Q: How can a nanobody grip a site that mixes aromatic rings, charged side chains and exposed backbone? It must cover greasy surfaces while giving polar groups partners to replace water. The target is a GIY-YIG domain-containing protein from Halobacteria.

Target: MEAHQLTRERVRHVVSEDQSGFYRLGYVLNGRFHTTYVGRSDTCLQRRLLVHVRESWQEAFVARPAENKAEAYRMECLFYHLEQPDLGNKIHPGKPDGVSAECPYCLQEAAIANSSTTTTTITNAD

Starting nanobody: QVQLVESGGGLVQPGGSLRLSCAASRSISDLFGMGWYRQAPGKERESVASHIRGGITKYADSVKGRFTISRDNAKNTVYLQMNSLKPEDTAVYYCTTIRGGPHPDSWGQGTQVTVSS

Folding the sequences together gives this model.
Amino acid sequence: MEAHQLTRERVRHVVSEDQSGFYRLGYVLNGRFHTTYVGRSDTCLQRRLLVHVRESWQEAFVARPAENKAEAYRMECLFYHLEQPDLGNKIHPGKPDGVSAECPYCLQEAAIANSSTTTTTITNAD
Amino acid sequence: QVQLVESGGGLVQPGGSLRLSCAASRSISDLFGMGWYRQAPGKERESVASHIRGGITKYADSVKGRFTISRDNAKNTVYLQMNSLKPEDTAVYYCTTIRGGPHPDSWGQGTQVTVSS
Repeated sequence: MEAHQLTRERVRHVVSEDQSGFYRLGYVLNGRFHTTYVGRSDTCLQRRLLVHVRESWQEAFVARPAENKAEAYRMECLFYHLEQPDLGNKIHPGKPDGVSAECPYCLQEAAIANSSTTTTTITNAD
Repeated sequence: QVQLVESGGGLVQPGGSLRLSCAASRSISDLFGMGWYRQAPGKERESVASHIRGGITKYADSVKGRFTISRDNAKNTVYLQMNSLKPEDTAVYYCTTIRGGPHPDSWGQGTQVTVSS
């Protein structure tokens, strides 16, 4: 996925109206995109990103349209788990209305933690 | 917690300049970034400028070429140099800290900038 400058012009060029989708916000350093925040829109990805253009400090974004809100949710969840611990997200993605499936990546992490014979903790620290 | 105190606001004529300062209660050299936001009466808050690790800066389109954000780590201070001021720059300006989310973690109390003839 190609990173773009988080500007009104680029958002309108790259992202269609009236699409659900997933996005990452961040910055480009030494030619590499660094994700600092993940999110989604269940209805209009373009509108969501245009709010970020005005309100957010991030200078770059990556966007992926989704066929529906369940797909957007799964993609947001995926990158929420993959991009730890470097994300600024404080809360796990919330389920969209009418979607009952749990985040499969939370289930995978819980299964790994519970299968251990050690009593030592989790650690999200190294 | 970081406490932030802005100063340097005031009344200025169109075309004039101001330099805003933001003193931090803790060392800013360890922070991921610092930023400036503004809010005019009856409008949404907007990002004006940010300065993050690697020297990466971002400016709102409306201020590019006129405003410059900078840091002085030795003084624990971030600055916003505002040149060629316009009436539409009138707002309360807030200094902020940046961690990773799209919205600032900590805010100052704000300083008023009024651009009027």

A: Every structure and binding outcome here is computed, and none is measured. Numbering runs sequentially along each chain, without an antibody scheme. Each candidate is built on and compared with the incumbent, the best design so far.

Q: Do S50D, I52Y and I98V make this a better binder?

A: No, a far worse one, by prediction. In the starting binder, S50 hydrogen-bonds to the backbone of target W57, I52 rests against target Y27 and W57, and I98 also meets W57. The candidate has no reliable pose; adding charge and reshaping the surroundings of that tryptophan may spoil the fit.

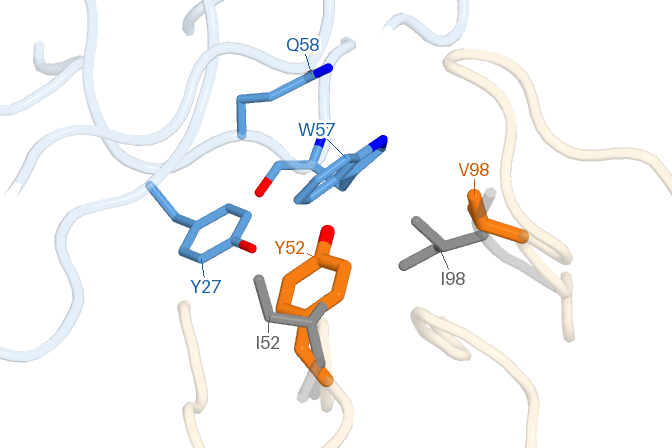
I52Y and I98V on the incumbent's pose, with old side chains gray, new ones orange, and target Y27, W57 and Q58 blue. Dashes in these pictures mark polar contacts in a single prediction; the text goes by what most predictions agree on, which may be fewer bonds.

Q: I52S with G100R: keep or toss?

A: Toss; predicted binding worsens greatly. Serine shrinks the side chain covering target Y27 and W57, while arginine replaces a glycine whose backbone bonds to target T36 and Q58. Without a trustworthy pose, neither can be singled out.

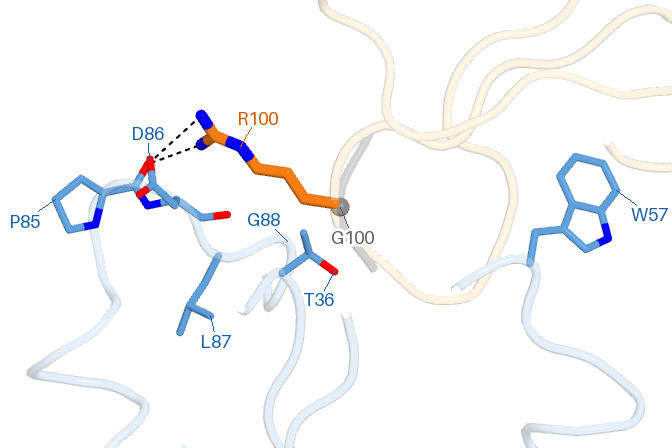
G100R beside target T36, W57, D86 and L87.

Q: Would you expect G100T and D105W to help engagement?

A: No, they should hinder it severely. Threonine branches next to the hydrogen-bonding backbone of binder position 100, and tryptophan replaces an aspartate that only grazes target K90. Crowding is plausible, but the new contacts are uncertain.

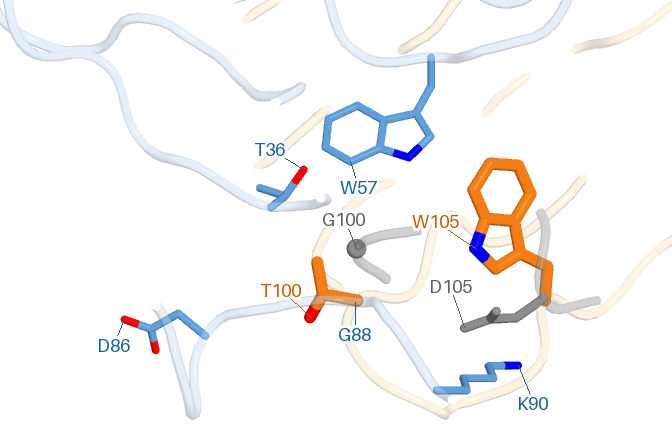
G100T and D105W on the incumbent's pose, near target T36, D86 and K90.

Q: Are I52V, I56S and D105I favourable or unfavourable?

A: Unfavourable, as modelled. Binder V52 still meets target Y27 and W57, and I105 makes no lasting contact. Binder S56 keeps target Y27 and hydrogen-bonds to E59, but loses isoleucine's contact with L29. Lost nonpolar coverage may outweigh the polar gains, which include a salt bridge from binder E44 to target R54.

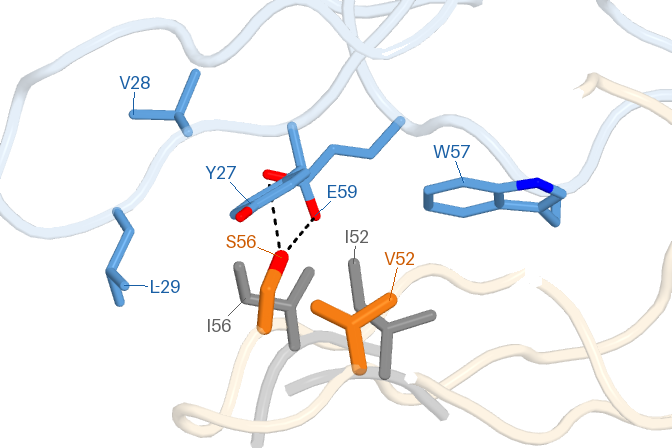
I56S and I52V beside target Y27, L29, W57 and E59.

Q: Do I56L and G100R make a better binder?

A: Yes, the prediction improves, and this becomes the incumbent. Leucine retains target Y27 and L29 while leaving E59. Arginine preserves glycine's backbone bonds, lies along target T36, D86 and L87, and hydrogen-bonds to the D86 backbone. That added reach plausibly helps, though the substitutions aren't separated. Binder R99 also gains a hydrogen bond with target W57, as binder S50 loses one.

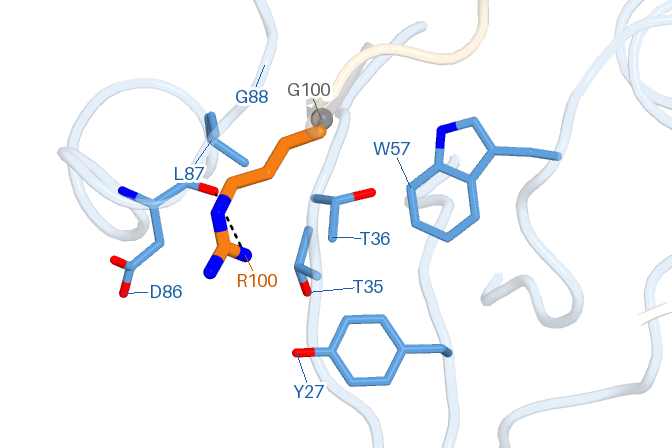
G100R beside target T35, T36, D86 and L87.

Q: F32W, R100Y and H103Y: keep or toss?

A: Toss; computed binding falls sharply, with no dependable pose. Binder F32 already fits against target Y27 and W57, so a larger ring may crowd them. Tyrosine may also fail to reproduce arginine's bond to target D86. Binder H103 only brushes target E55 beforehand.

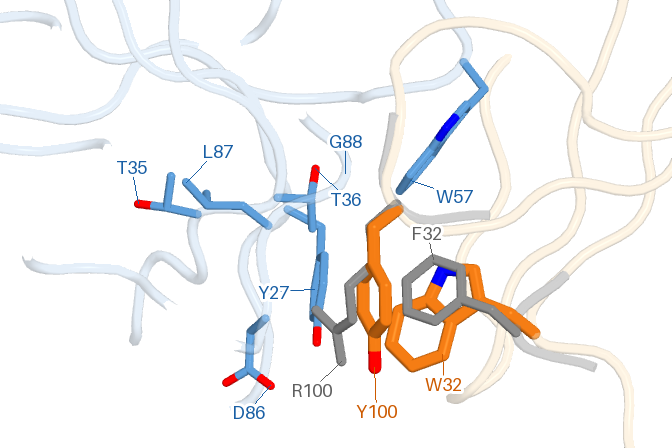
R100Y and F32W beside target Y27, T36, W57 and D86.

Q: Should G55S, I98L and H103Q help engagement?

A: Yes, they should, and all three carry forward. Their own contacts don't explain why: binder position 55 still has no steady partner, 98 still meets target W57, and 103 still skims target E55. Subtle repositioning may matter, since binder R53 gains a hydrogen bond to target Y27, and binder R100 gains one to the target T35 backbone while leaving L87.

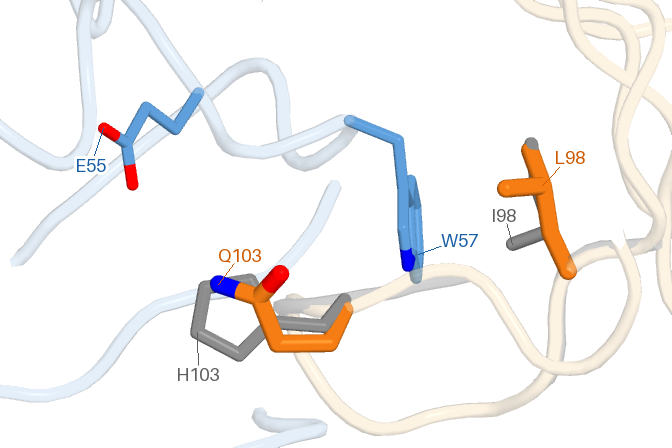
I98L and H103Q beside target E55 and W57.

Q: State whether L56F, R100W and G101H are favourable for binding.

A: Strongly unfavourable, by prediction. Phenylalanine loses leucine's contacts with target Y27 and L29, and binder R53 lets go of Y27 too. Tryptophan keeps its own backbone bonds but lacks arginine's bonds to target T35 and D86. Histidine adds contact with target Y37, apparently too little to compensate.

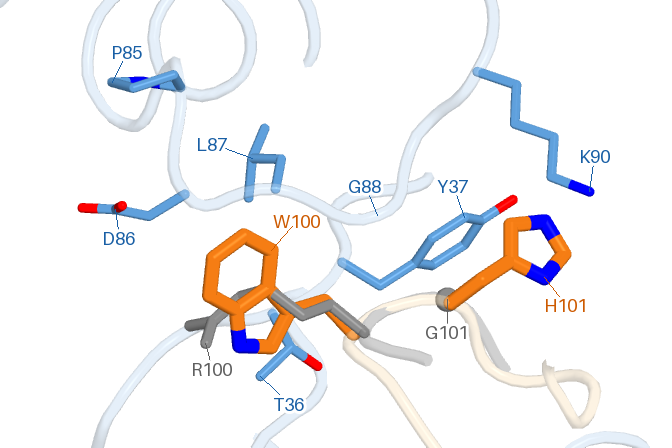
R100W and G101H beside target T36, Y37, D86 and L87.

Q: Do L98F and P102K improve the binder?

A: No, it is predicted to be far worse, with no settled placement. In the incumbent, L98 touches target W57, and P102 nestles against target Y37 and H52. Phenylalanine may be too bulky, or the loop may need proline's rigidity.

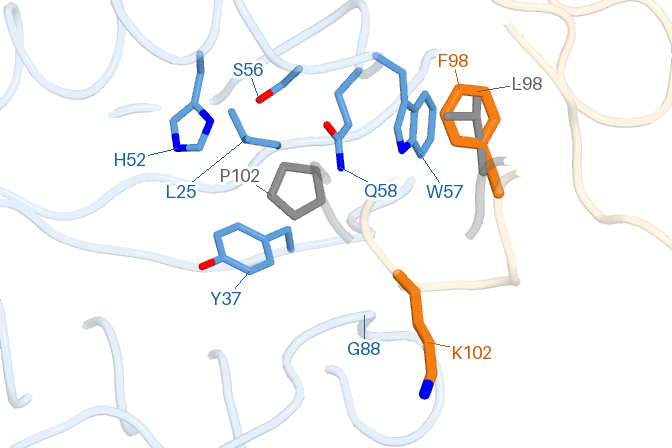
P102K and L98F on the incumbent's pose, near target Y37, H52 and W57.

Q: K58R with R100G: keep or toss?

A: Toss; modelled binding worsens. Binder position 58 trades a hydrogen bond to the target Q58 backbone for bonds to those of L6 and V53. Glycine keeps the main-chain bonds at 100 but surrenders side-chain contacts with target T35, T36 and D86, a plausible cost.

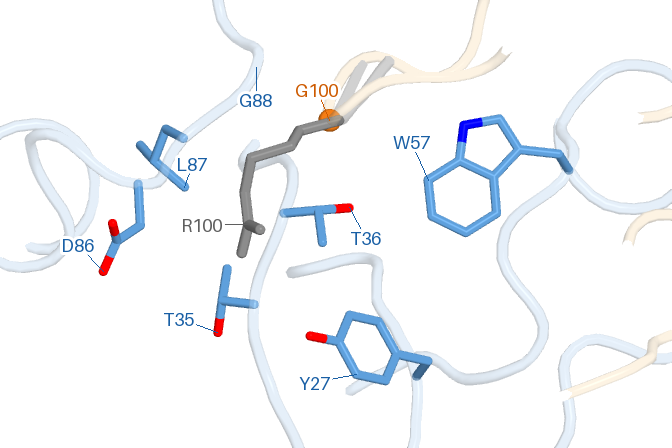
R100G beside target T35, T36 and D86.

Q: Would you expect S50V, R53Y and P102H to help?

A: No, they should greatly hinder engagement. Binder S50 only grazes target W57 here, but binder R53 bonds to target Y27, and the proline sits against target Y37 and H52. Disturbing both patches may be too much, though no reliable pose shows it.

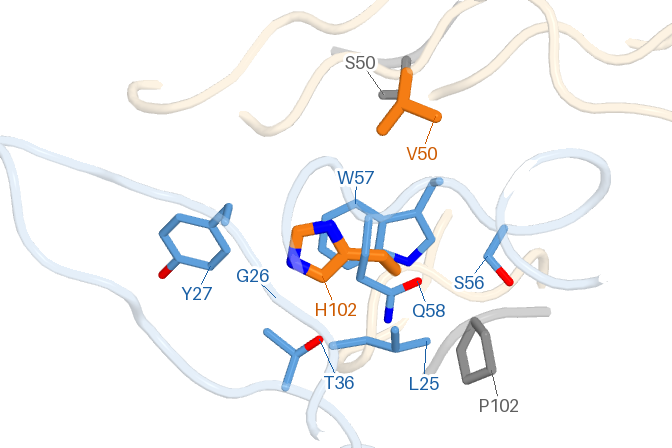
P102H and S50V on the incumbent's pose, near target S56, W57 and Q58.

Q: Are K58Y and P102G favourable or unfavourable?

A: Very unfavourable in the prediction, which leaves the pose unresolved. The lysine bonds to backbone at target S56 and Q58, something a rigid tyrosine may not manage. Glycine removes proline's ring and probably loosens the loop.

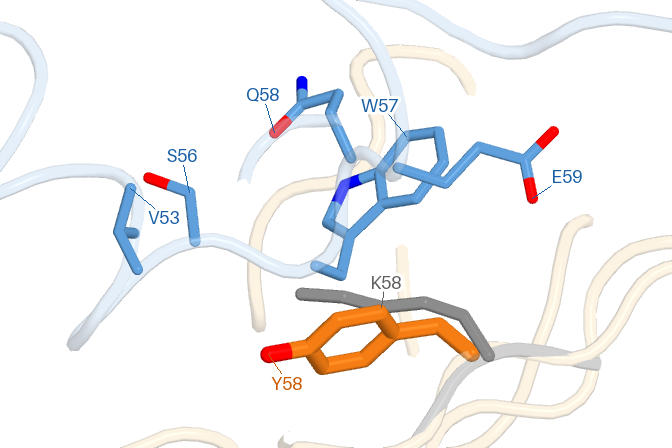
K58Y on the incumbent's pose, near target S56, Q58 and E59.

Q: Do L56I, K58R and P102G make a better binder?

A: No, a far worse one is expected, with no credible pose. Binder I56 and R58 each appear in earlier designs that dock, so suspicion falls on losing proline's fit against target Y37 and H52, without proof.

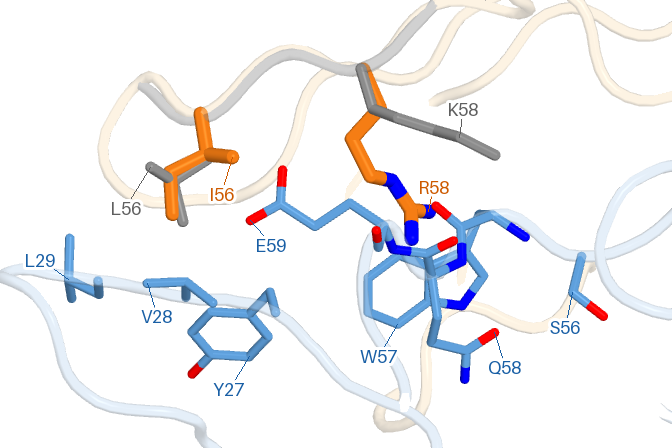
K58R and L56I on the incumbent's pose, near target Y27, L29 and E59.

Q: I52T, S55G and L98I: keep or toss?

A: Toss; predicted binding drops steeply, and the new contacts are unclear. Two substitutions restore starting residues, while threonine puts a smaller, more polar group where isoleucine covers target Y27 and W57. The combination may unsettle the fit around those rings.

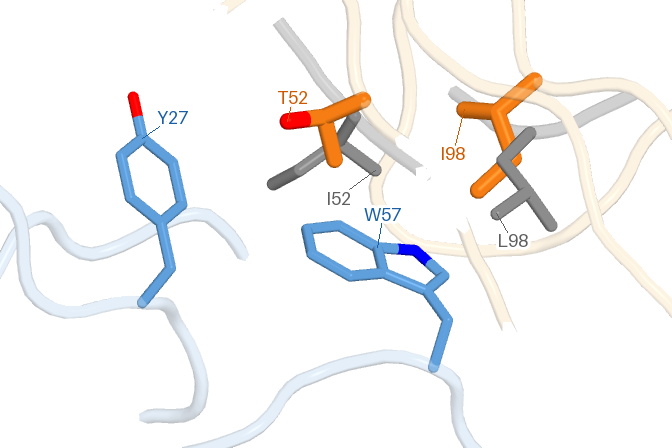
I52T and L98I on the incumbent's pose, near target Y27 and W57.

Q: Should R53G and L56M help engagement?

A: No, they should hinder it badly. Both original residues lean on target Y27, and the leucine also on L29. Removing one side chain and making the other more flexible may weaken that patch, though no firm pose emerges.

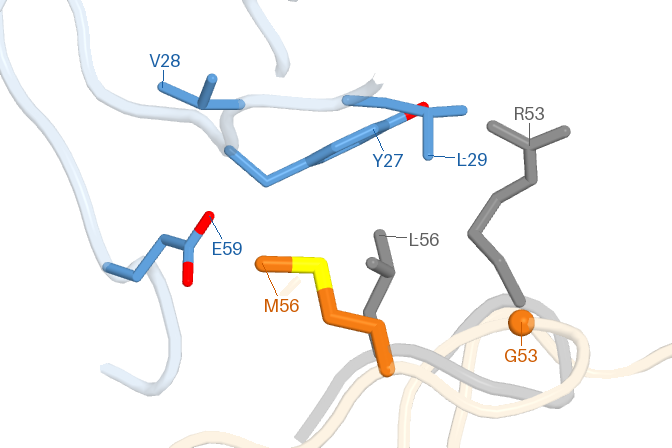
L56M and R53G on the incumbent's pose, near target Y27 and L29.

Q: State whether M34V, I52S and L56W are favourable.

A: Favourable, as computed, giving a new incumbent. Binder W56 leaves target Y27 and L29 to spread across H4, Q5, V28, E59 and A60, and its backbone bonds to E59. Binder S55 now pairs backbones with target V28. Binder S52 keeps only target W57, binder S50 regains its bond there, and V34 has no steady target contact.

Binder R53, K58 and R100 each lose a hydrogen bond, so the broad ring contact may more than repay them. Since I52S also occurs in a far worse candidate, its effect may depend on its neighbours.

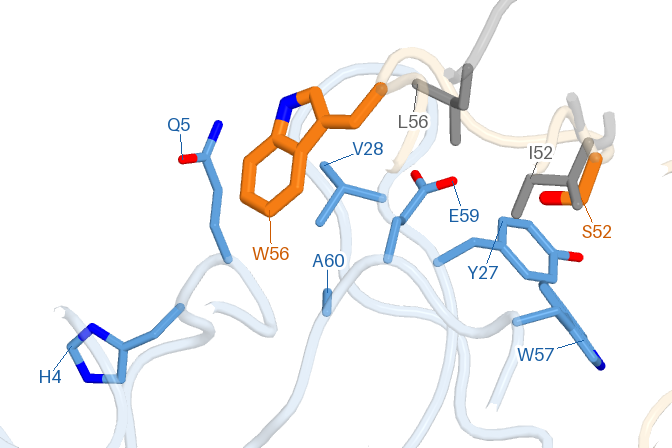
L56W and I52S, with the old binder on the new pose, near target H4, Q5, V28, W57 and E59.

Q: Do F32Y, S52F and G101S make a better binder?

A: No, a worse one, by prediction. Binder F52 reaches target Y27 and W57, and S101 adds a bond to the target G88 backbone. However, binder Y32 loses phenylalanine's hold on both rings, and binder Y37 stops resting against target E55. Those losses may dominate.

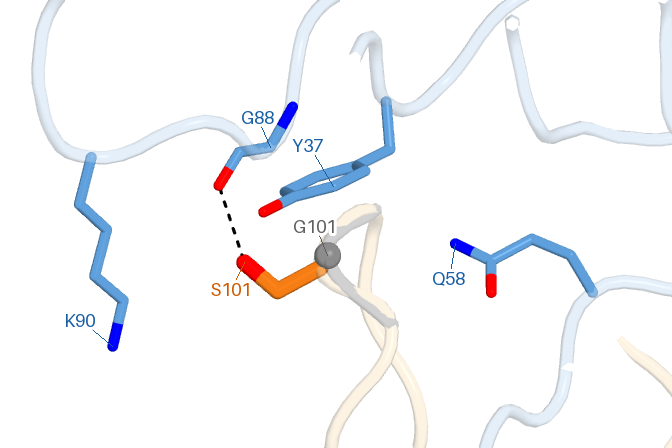
G101S beside target Y37, Q58, G88 and K90.

Q: Which design is best overall?

A: The one carrying M34V, I52S, G55S, I56W, I98L, G100R and H103Q, predicted to bind far better than the start, with a confidently modelled interface.

Its sequence: QVQLVESGGGLVQPGGSLRLSCAASRSISDLFGVGWYRQAPGKERESVASHSRGSWTKYADSVKGRFTISRDNAKNTVYLQMNSLKPEDTAVYYCTTLRRGPQPDSWGQGTQVTVSS

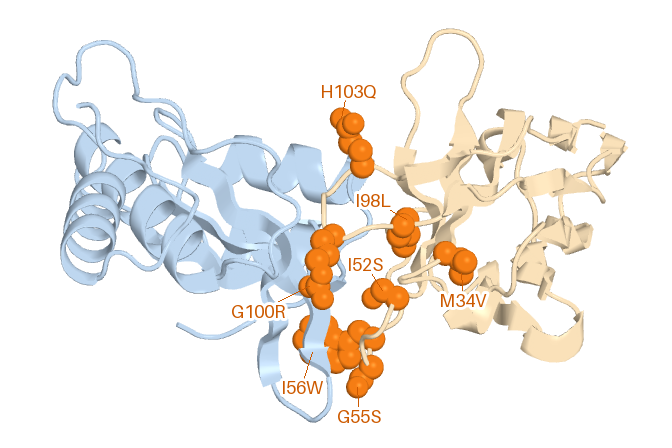
The final complex, with target pale blue, binder pale orange, and side chains differing from the start as orange spheres.

Q: What does this target want from a binder?

A: The predictions favour surrounding target W57 with nonpolar F32 and L98, small serines at 50 and 52, and backbone hydrogen bonds from CDR3. They favour tryptophan at binder 56 alongside that small residue at 52, arginine at 100 reaching the target D86 backbone, and proline at 102 against target Y37 and H52. Binder R53 covers target Y27 and binder K58 bonds to target backbone, while framework Y37, E44 and S47 hold target R54 and E55.

They disfavour candidates that replace binder P102, R53 or K58, enlarge F32 or G101, or put an aromatic ring at 100. Because every candidate combines substitutions, these preferences for individual positions remain inferences.